Engineer: An aspartate at the end of a helix sits in the middle of this site. The target is a PadR family transcriptional regulator from Eubacteriales, and the binder is a nanobody, with each chain numbered sequentially.

Target: MTFPTKKCPCEGGTLTRFIQPVILTTLTDGDDHGYSILLKISTALLWKDSKPDASGLYRTLKDMEERGLVTSYLDTTNTRNIGKRVFSITEAGLECMFKWETTLREYQQGIDEIINNIKLVRIKGKKN

Starting binder: QVQLQESGGGLVQAGGSLRLSCTTSGFSGYPASESWFRQAPGEEREFVGAIGWVWGITDYADSVKGRFTISRDNAKNTFYLQMNSLKTEDTAVYYCAKKVLVVRSGRVTRYLYWGQGTQVTVSS

Here is the predicted structure of the unmutated complex.
């Protein structure tokens, strides 16, 4: 029997909230299939300690397709008997990607506020 | 106008090394990737390798993996193919290519632009 290793989020972990803009930037480099996208995301700094699981990635890709941010097709040309689903960014996906810059800057400001508040607690703790 | 110009081709002995350069200019749209292809006489043009614009991730054909390296110098608008441990089978015309995304009439279109090619000949 293995004990679950549920890490506290304070030790880092998967930030699945940001997976959509990472996918979008990956697809500007070229059309890609889900496993290759997963490998590329795993090299991103946000996921250096862990990577999103495959099922979470595919759910996100499906939601993005339903929203019109990507399209997909089945590519059978270079596989022995198994097609690969390939994803392409759409114009709506590009627009969404550029909107993500503003959204992420707002998150950054909020994160900075939290960091500064933690620093204030530390400073008060030293004086007391 | 879009322009790609290869340089650095030539004759080299097997086991040797050669570096190709591709200088690019005149692009509009969103850059996507830079790549190298090659074509031996009587054969179809074959993918050699590519580097993504945003993430810088490289991908190579199995036949060159471990021997060839793609790199980019954005300040010079140039990308490179470093070819090491060359074999006679690497003899071909090498083409650089650049892919861009263009939004036109509500659609994303990928354009692949080609250089003129540079001859690489590997002698035994």
């Amino acid at each position: 029997m293995t004990f679950p290793t549920k890490k506290c989020p304070c030790e880092g972990g998967t930030l699945t909230r940001f997976i959509q803009p990472v996918i979008l930037t990956t697809l500007t480099d070229g059309d890609d299939h889900g496993y290759s996208i997963l490998l590329k995301i795993s090299t991103a700094l946000l996921w250096k300690d862990s990577k999103p699981d495959a099922s979470g990635l595919y759910r996100t890709l499906k939601d993005m397709e339903e929203r019109g941010l990507v399209t997909s097709y089945l590519d059978t040309t270079n596989t022995r008997n198994i097609g690969k689903r390939v994803f392409s960014i759409t114009e709506a996906g590009l627009e969404c990607m550029f909107k993500w810059e503003t959204t992420l800057r707002e998150y950054q400001q909020g994160i900075d506020e939290i960091i500064n508040n933690i620093k204030l607690v530390r400073i008060k703790g030293k004086k007391n | 106008q879009v322009q790609l110009q290869e340089s650095g081709g030539g004759l080299v002995q097997a086991g040797g090394s050669l570096r190709l350069s591709c200088t690019t200019s005149g692009f509009s749209g969103y850059p996507a990737s830079e790549s190298w292809f090659r074509q031996a006489p009587g054969e179809e043009r074959e993918f050699v390798g590519a580097i993504g614009w945003v993430w810088g991730i490289t991908d190579y054909a199995d036949s060159v993996k471990g021997r060839f390296t793609i790199s980019r110098d954005n300040a010079k608008n140039t990308f490179y193919l470093q070819m090491n441990s060359l074999k006679t089978e690497d003899t071909a015309v090498y083409y650089c290519a650049k892919k861009v995304l263009v939004v036109r009439s509500g659609r994303v279109t990928r354009y692949l632009y080609w250089g003129q090619g540079t001859q690489v000949t590997v002698s035994s």

How do they meet?

Analyst: All structures and binding outcomes here are computed, not measured, and may be mistaken. That aspartate, target Asp29, hydrogen-bonds to the binder's CDR2 backbone at Trp53, Val54 and Trp55. In CDR1, binder Ala32 rests against it, while Tyr30 lies on target Phe98. CDR3 covers target Leu27, Thr28, Gly30, Asp31, Thr90 and Glu91.

Engineer: If we swap in Y30A, W55L and G56S, does the binder hold on any differently?

Analyst: Yes, its predicted hold weakens, so the starting design remains the current lead. Binder Tyr30 covers target Phe98, and binder Trp55 lies against target Val22, Thr25 and Ala44, hydrogen-bonding to Thr25. Binder Gly56 has no consistent partner. The variant cannot be placed reliably. Losing two aromatic surfaces is a plausible cause, but no replacement is tested alone.

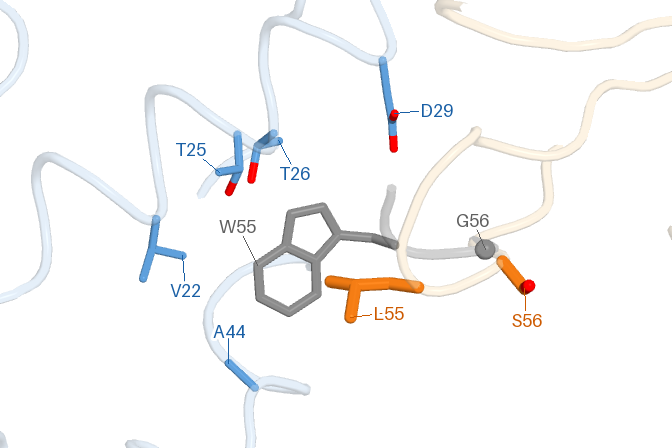
W55L and G56S overlaid on the earlier pose near target Val22, Thr25 and Ala44, with old side chains gray, new ones orange and target residues blue. Only one of the repeated predictions is pictured each time, with dashes for its possible hydrogen bonds; the text goes by what most predictions agree on, which may be fewer bonds.

Engineer: How does R110Y affect recognition of the target?

Analyst: Predicted recognition improves, and this becomes the current lead. In CDR3, both arginine and tyrosine hydrogen-bond to the target's Leu27 backbone and rest on its Gly30. The salt bridge to target Asp31 goes, while binder Val108 gains contact with target Ile89. A flat ring may suit the exposed backbone around a glycine better than a flexible, charged chain.

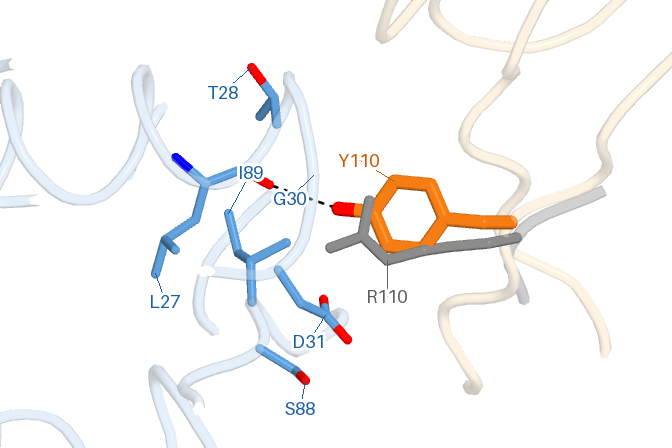
R110Y beside target Leu27, Gly30, Asp31 and Ile89.

Engineer: Is A32H a good idea or a bad one for binding?

Analyst: A bad one: predicted binding drops sharply. The methyl group of binder Ala32 sits against target Asp29, and with histidine no dependable arrangement emerges. There may be too little room for a ring.

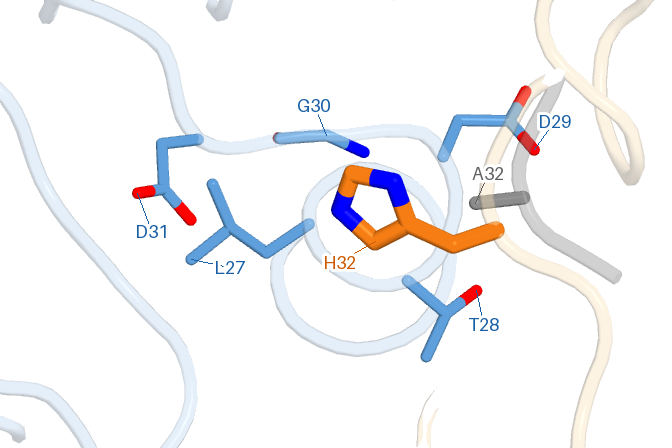
A32H beside the target stretch from Leu27 to Asp31.

Engineer: Does A32K reduce affinity?

Analyst: Yes, expected affinity falls a long way. Lysine could in principle pair with target Asp29, which the alanine only touches, but the variant has no trustworthy placement. Size seems to matter more here than complementary charge.

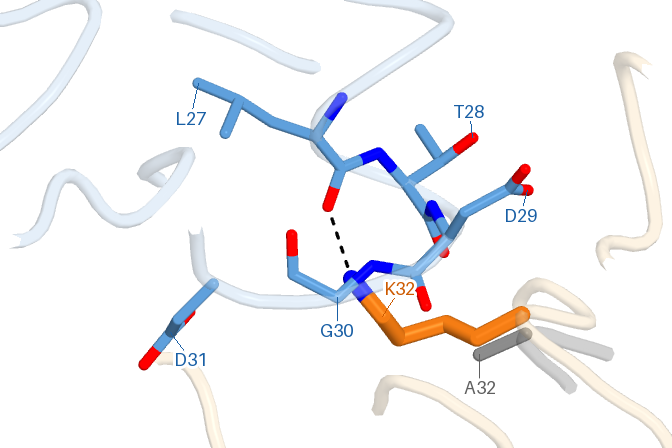
A32K with target Thr28, Asp29 and Asp31.

Engineer: With L101I and V108G, does the binder's hold change?

Analyst: Yes, it is predicted to hold far less well. In the current lead's CDR3, Leu101 leans on target Thr28, and Val108 on target Ile89 and Thr90. The new contacts are uncertain. Isoleucine branches closer to the backbone, while glycine removes a side chain and adds flexibility, so either might disturb the fit.

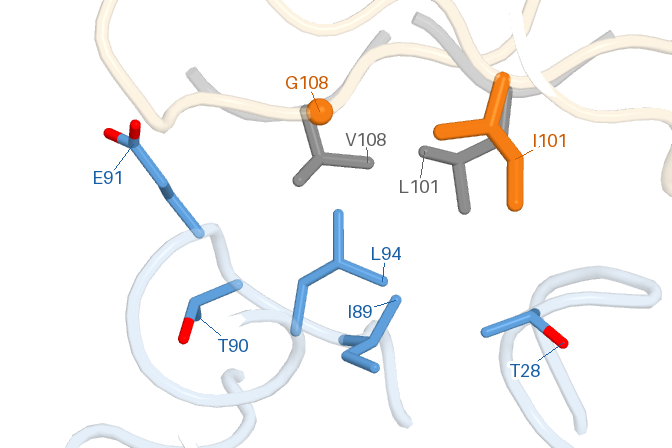
L101I and V108G overlaid on the earlier pose near target Thr28, Ile89 and Thr90.

Engineer: What does G52N do to recognition?

Analyst: Modelled recognition is essentially the same, so the binder keeps Gly52. That CDR2 glycine only grazes target Asp29, whereas asparagine presses against it and adds a hydrogen bond. Binder Val54 also reaches target Thr25, and binder Trp55 moves its hydrogen bond from target Thr25 to Thr26. The new bond may merely repay the cost of taking polar groups out of water.

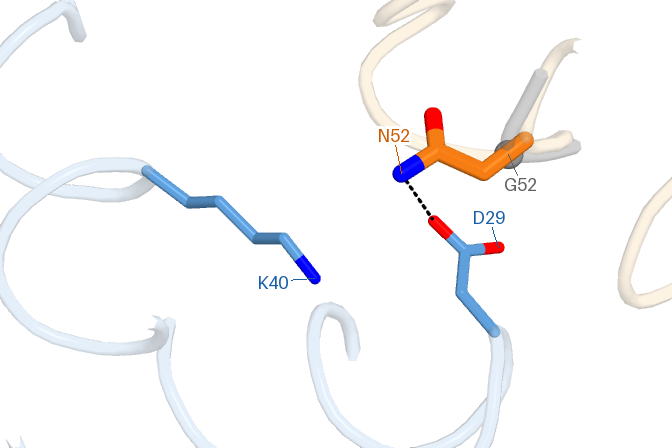
G52N with target Asp29 and Lys40.

Engineer: And V102L, good or bad for binding?

Analyst: Bad, as computed binding drops. Neither side chain at this CDR3 position touches the target consistently. Binder Val54 gains contact with target Thr25, but binder Trp55 loses its backbone hydrogen bond to target Asp29. An indirect effect through loop shape is possible, though the contacts do not show how.

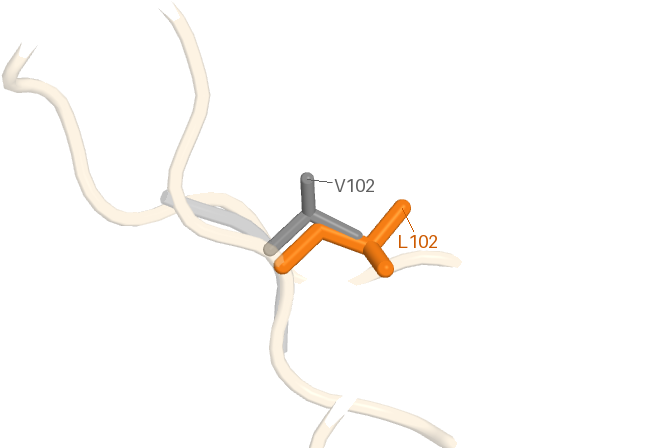
V102L, with no target residue near enough to draw.

Engineer: Do W55V, V103I and G106P together lower affinity?

Analyst: Yes, predicted affinity is far lower. In the current lead, Trp55 spans target Val22, Thr26 and Ala44 and hydrogen-bonds to Thr25 and Asp29. Binder Val103 rests on target Glu91, which binder Gly106 just brushes. The variant finds no convincing position. Valine lacks tryptophan's reach and ring NH, and proline restricts the backbone, but the three effects cannot be separated.

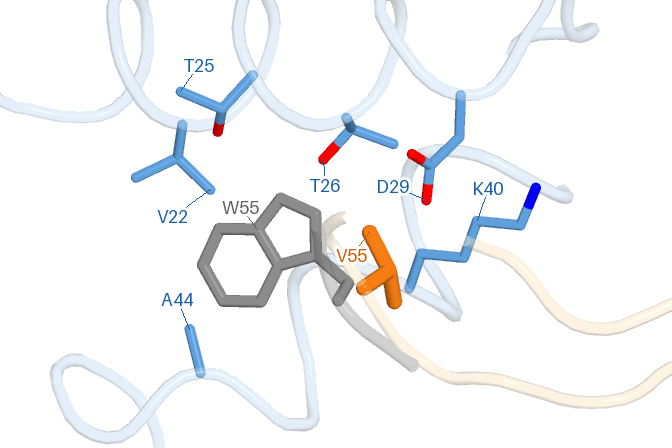
W55V among target Val22, Thr25, Thr26, Asp29 and Ala44.

Engineer: If we swap in A32L, is the hold any different?

Analyst: Yes, the modelled hold is much weaker. The alanine's contact with target Asp29 gives way to an unresolved interface. With aromatic, charged and aliphatic replacements all faring badly at binder position 32, crowding is the likeliest common cause.

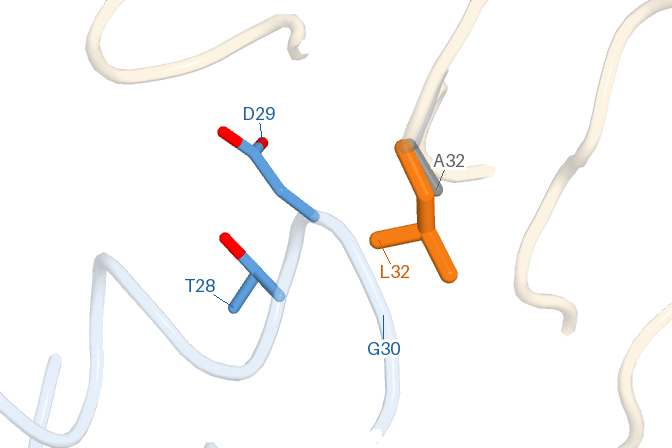
A32L overlaid on the earlier pose beside target Thr28, Asp29 and Gly30.

Engineer: How is recognition affected by V108W with Y110K?

Analyst: It suffers greatly in the prediction. Binder Val108 fits against target Ile89 and Thr90, and binder Tyr110 engages target Leu27 and Gly30, but neither replacement can be located with confidence. Tryptophan may be too bulky, lysine may lack a useful flat surface, or both.

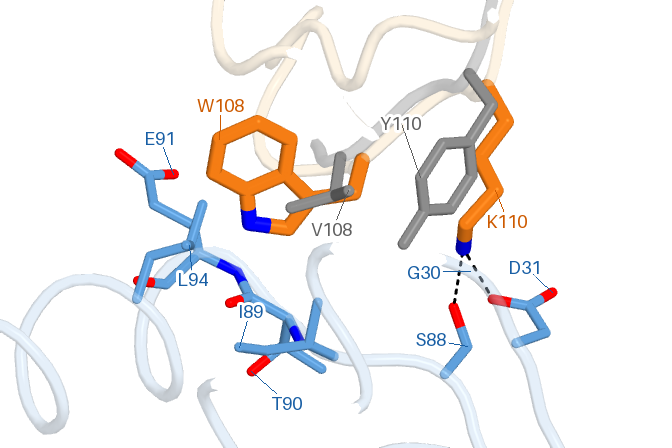
V108W and Y110K near target Gly30, Asp31, Ile89 and Thr90.

Engineer: Is combining A32S, V102R and V103P a good or bad idea?

Analyst: Neither, really. Predicted binding holds steady, and the current lead stays. Where alanine touches target Asp29, binder Ser32 hydrogen-bonds to the backbone of target Thr28 and Asp29. Binder Pro103 keeps valine's contact with target Glu91 and adds Leu94, while binder position 102 still has no regular partner. Binder Gly106 and Tyr110 gain hydrogen bonds to target Glu91 and Asp31 respectively, and binder Val54 stops resting on target Asp29. The contacts do not explain why these additions bring no benefit.

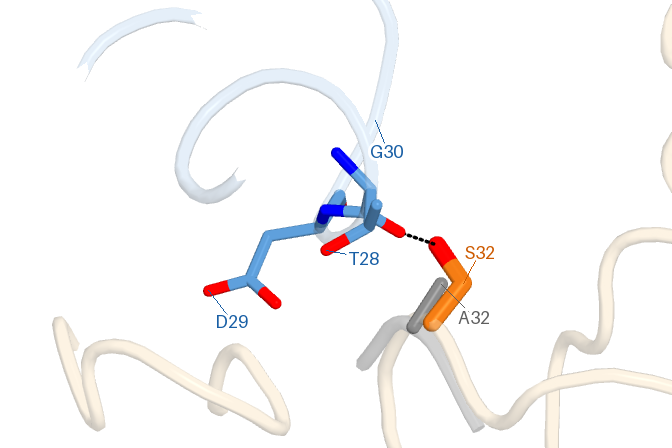
A32S with target Thr28, Asp29 and Gly30.

Engineer: Do L101Q, R107M and V108N reduce affinity?

Analyst: Yes, they are expected to reduce it. Binder Gln101 only skims target Thr28 and Ile89, where leucine sits against Thr28, and binder Met107 loses arginine's faint touch on target Glu91. Binder Asn108 trades valine's packing for hydrogen bonds to target Ser88 and the Ile89 backbone. Binder Tyr110 switches its hydrogen bonding from target Leu27 to Asp31, and binder Val103 reaches target Leu94. The polar bonds may not make up for lost nonpolar packing, though no single replacement can be blamed.

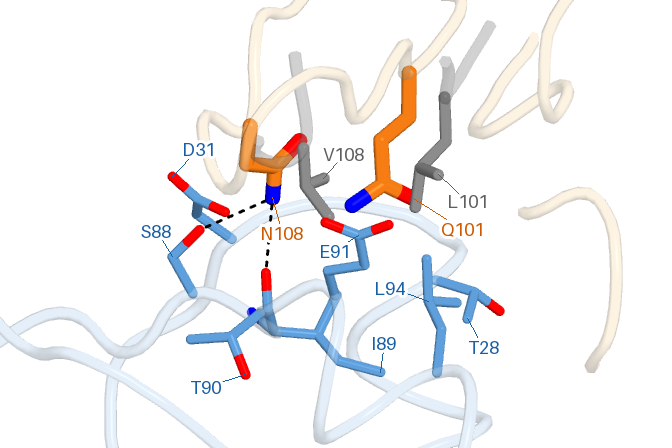
V108N and L101Q near target Thr28, Ser88, Ile89 and Thr90.

Engineer: With just A32S and V103P, does the binder hold on differently?

Analyst: Yes, it is predicted to hold better, and both join R110Y in the current lead. Binder Ser32 again bonds to the target's Thr28 and Asp29 backbone, and binder Pro103 extends from target Glu91 to Leu94. Binder Gly106 gains backbone hydrogen bonds with target Glu91, and binder Trp55 meets target Lys40. Binder Val54 loses its packing against target Asp29, and binder Tyr110 leaves target Leu27 and Gly30.

Serine may be small enough to fit while adding a hydroxyl, and proline may steady CDR3, but neither earns the credit alone. The earlier triple differs only by V102R, which suggests that arginine cancels the gain.

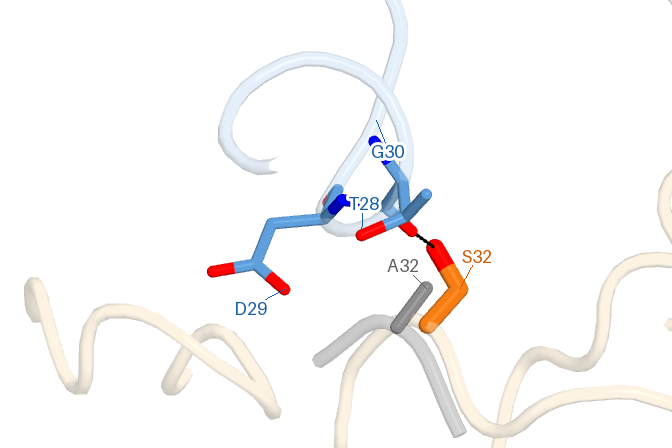
A32S beside target Thr28, Asp29 and Gly30.

Engineer: What is the effect of P103E on recognition?

Analyst: Computed recognition suffers severely. Glutamate touches target Glu91 and Leu94 as proline does, but brings a negative charge close to Glu91. Binder Gly106 loses its backbone-to-backbone bond there, binder Trp55 leaves target Lys40, and binder Tyr110 loses a hydrogen bond to target Asp31, although binder Val54 and Val108 gain some packing. Charge repulsion is a likely cause, perhaps alongside a looser loop.

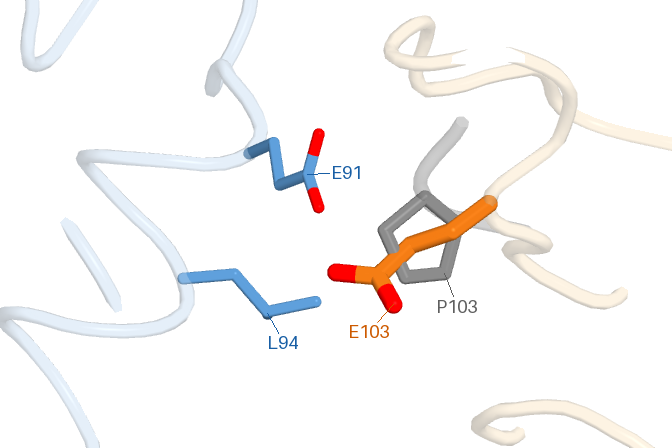
P103E with target Glu91 and Leu94.

Engineer: S28A: good or bad for binding?

Analyst: Neither. Expected binding is about level, so the serine stays. At this CDR1 position, neither side chain makes lasting contact with the target, so the hydroxyl probably contributes little.

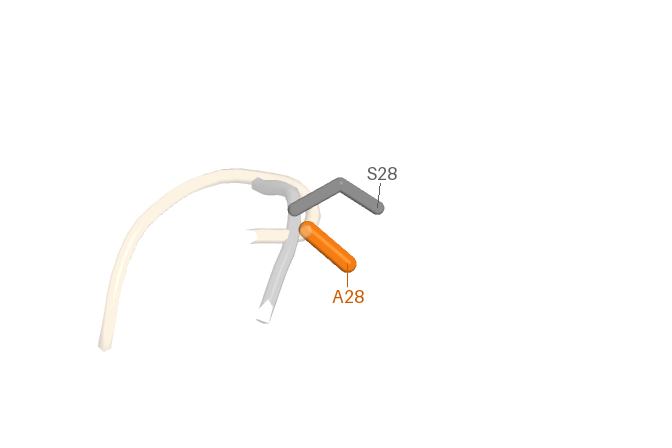
S28A, with no target residue close enough to show.

Engineer: Do K99R, S105G and T109N reduce affinity?

Analyst: No, they raise predicted affinity, and all three CDR3 replacements enter the current lead. Binder Lys99 has no stable target contact, whereas arginine hydrogen-bonds to the backbone of target Asp29. Binder position 105 still only grazes target Glu91, and binder position 109 remains without a steady partner. Binder Tyr110 returns to target Gly30 and bonds to the Asp31 backbone. Arginine's longer reach is an appealing explanation, but the other two could help by reshaping the loop.

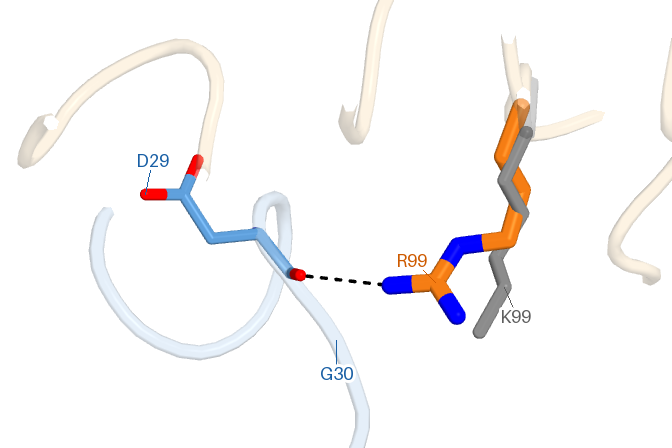
K99R beside target Asp29 and Gly30.

Engineer: Which design comes out best overall?

Analyst: The one carrying A32S, K99R, V103P, S105G, T109N and R110Y. It is predicted to bind far better than the start, with moderate confidence in its modelled interface.

Final binder: QVQLQESGGGLVQAGGSLRLSCTTSGFSGYPSSESWFRQAPGEEREFVGAIGWVWGITDYADSVKGRFTISRDNAKNTFYLQMNSLKTEDTAVYYCAKRVLVPRGGRVNYYLYWGQGTQVTVSS

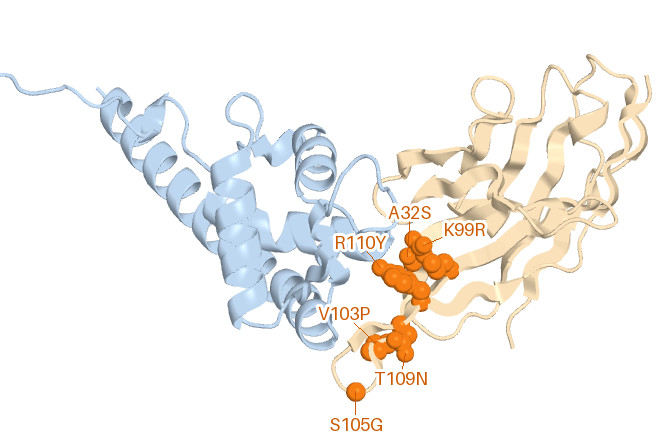
The whole final complex, with the target pale blue, the binder pale orange and side chains that differ from the start as orange spheres.

Engineer: So what does this target want from a binder?

Analyst: The predictions favor hydrogen bonds around target Thr28 and Asp29, supplied by the binder's backbone at positions 53 to 55, a small Ser32 and a long Arg99. Around that polar centre they favor aromatic rings: binder Trp55 against target Val22, Thr26, Lys40 and Ile41, binder Tyr30 on target Leu94 and Phe98, and binder Tyr110 over target Gly30 and Asp31. In CDR3 they favor nonpolar Leu101, Pro103 and Val108, with the Gly106 backbone bonding to target Glu91. Several of these preferences rest on replacements made in groups.

They disfavor bulk at binder position 32, a negative charge at 103, and leucine or arginine in place of Val102, even without direct contact. Combinations that shrink Trp55 or replace Val108 also fare worse. Extra hydrogen bonds alone do not ensure better predicted binding, so they are best added where the surrounding packing can be kept.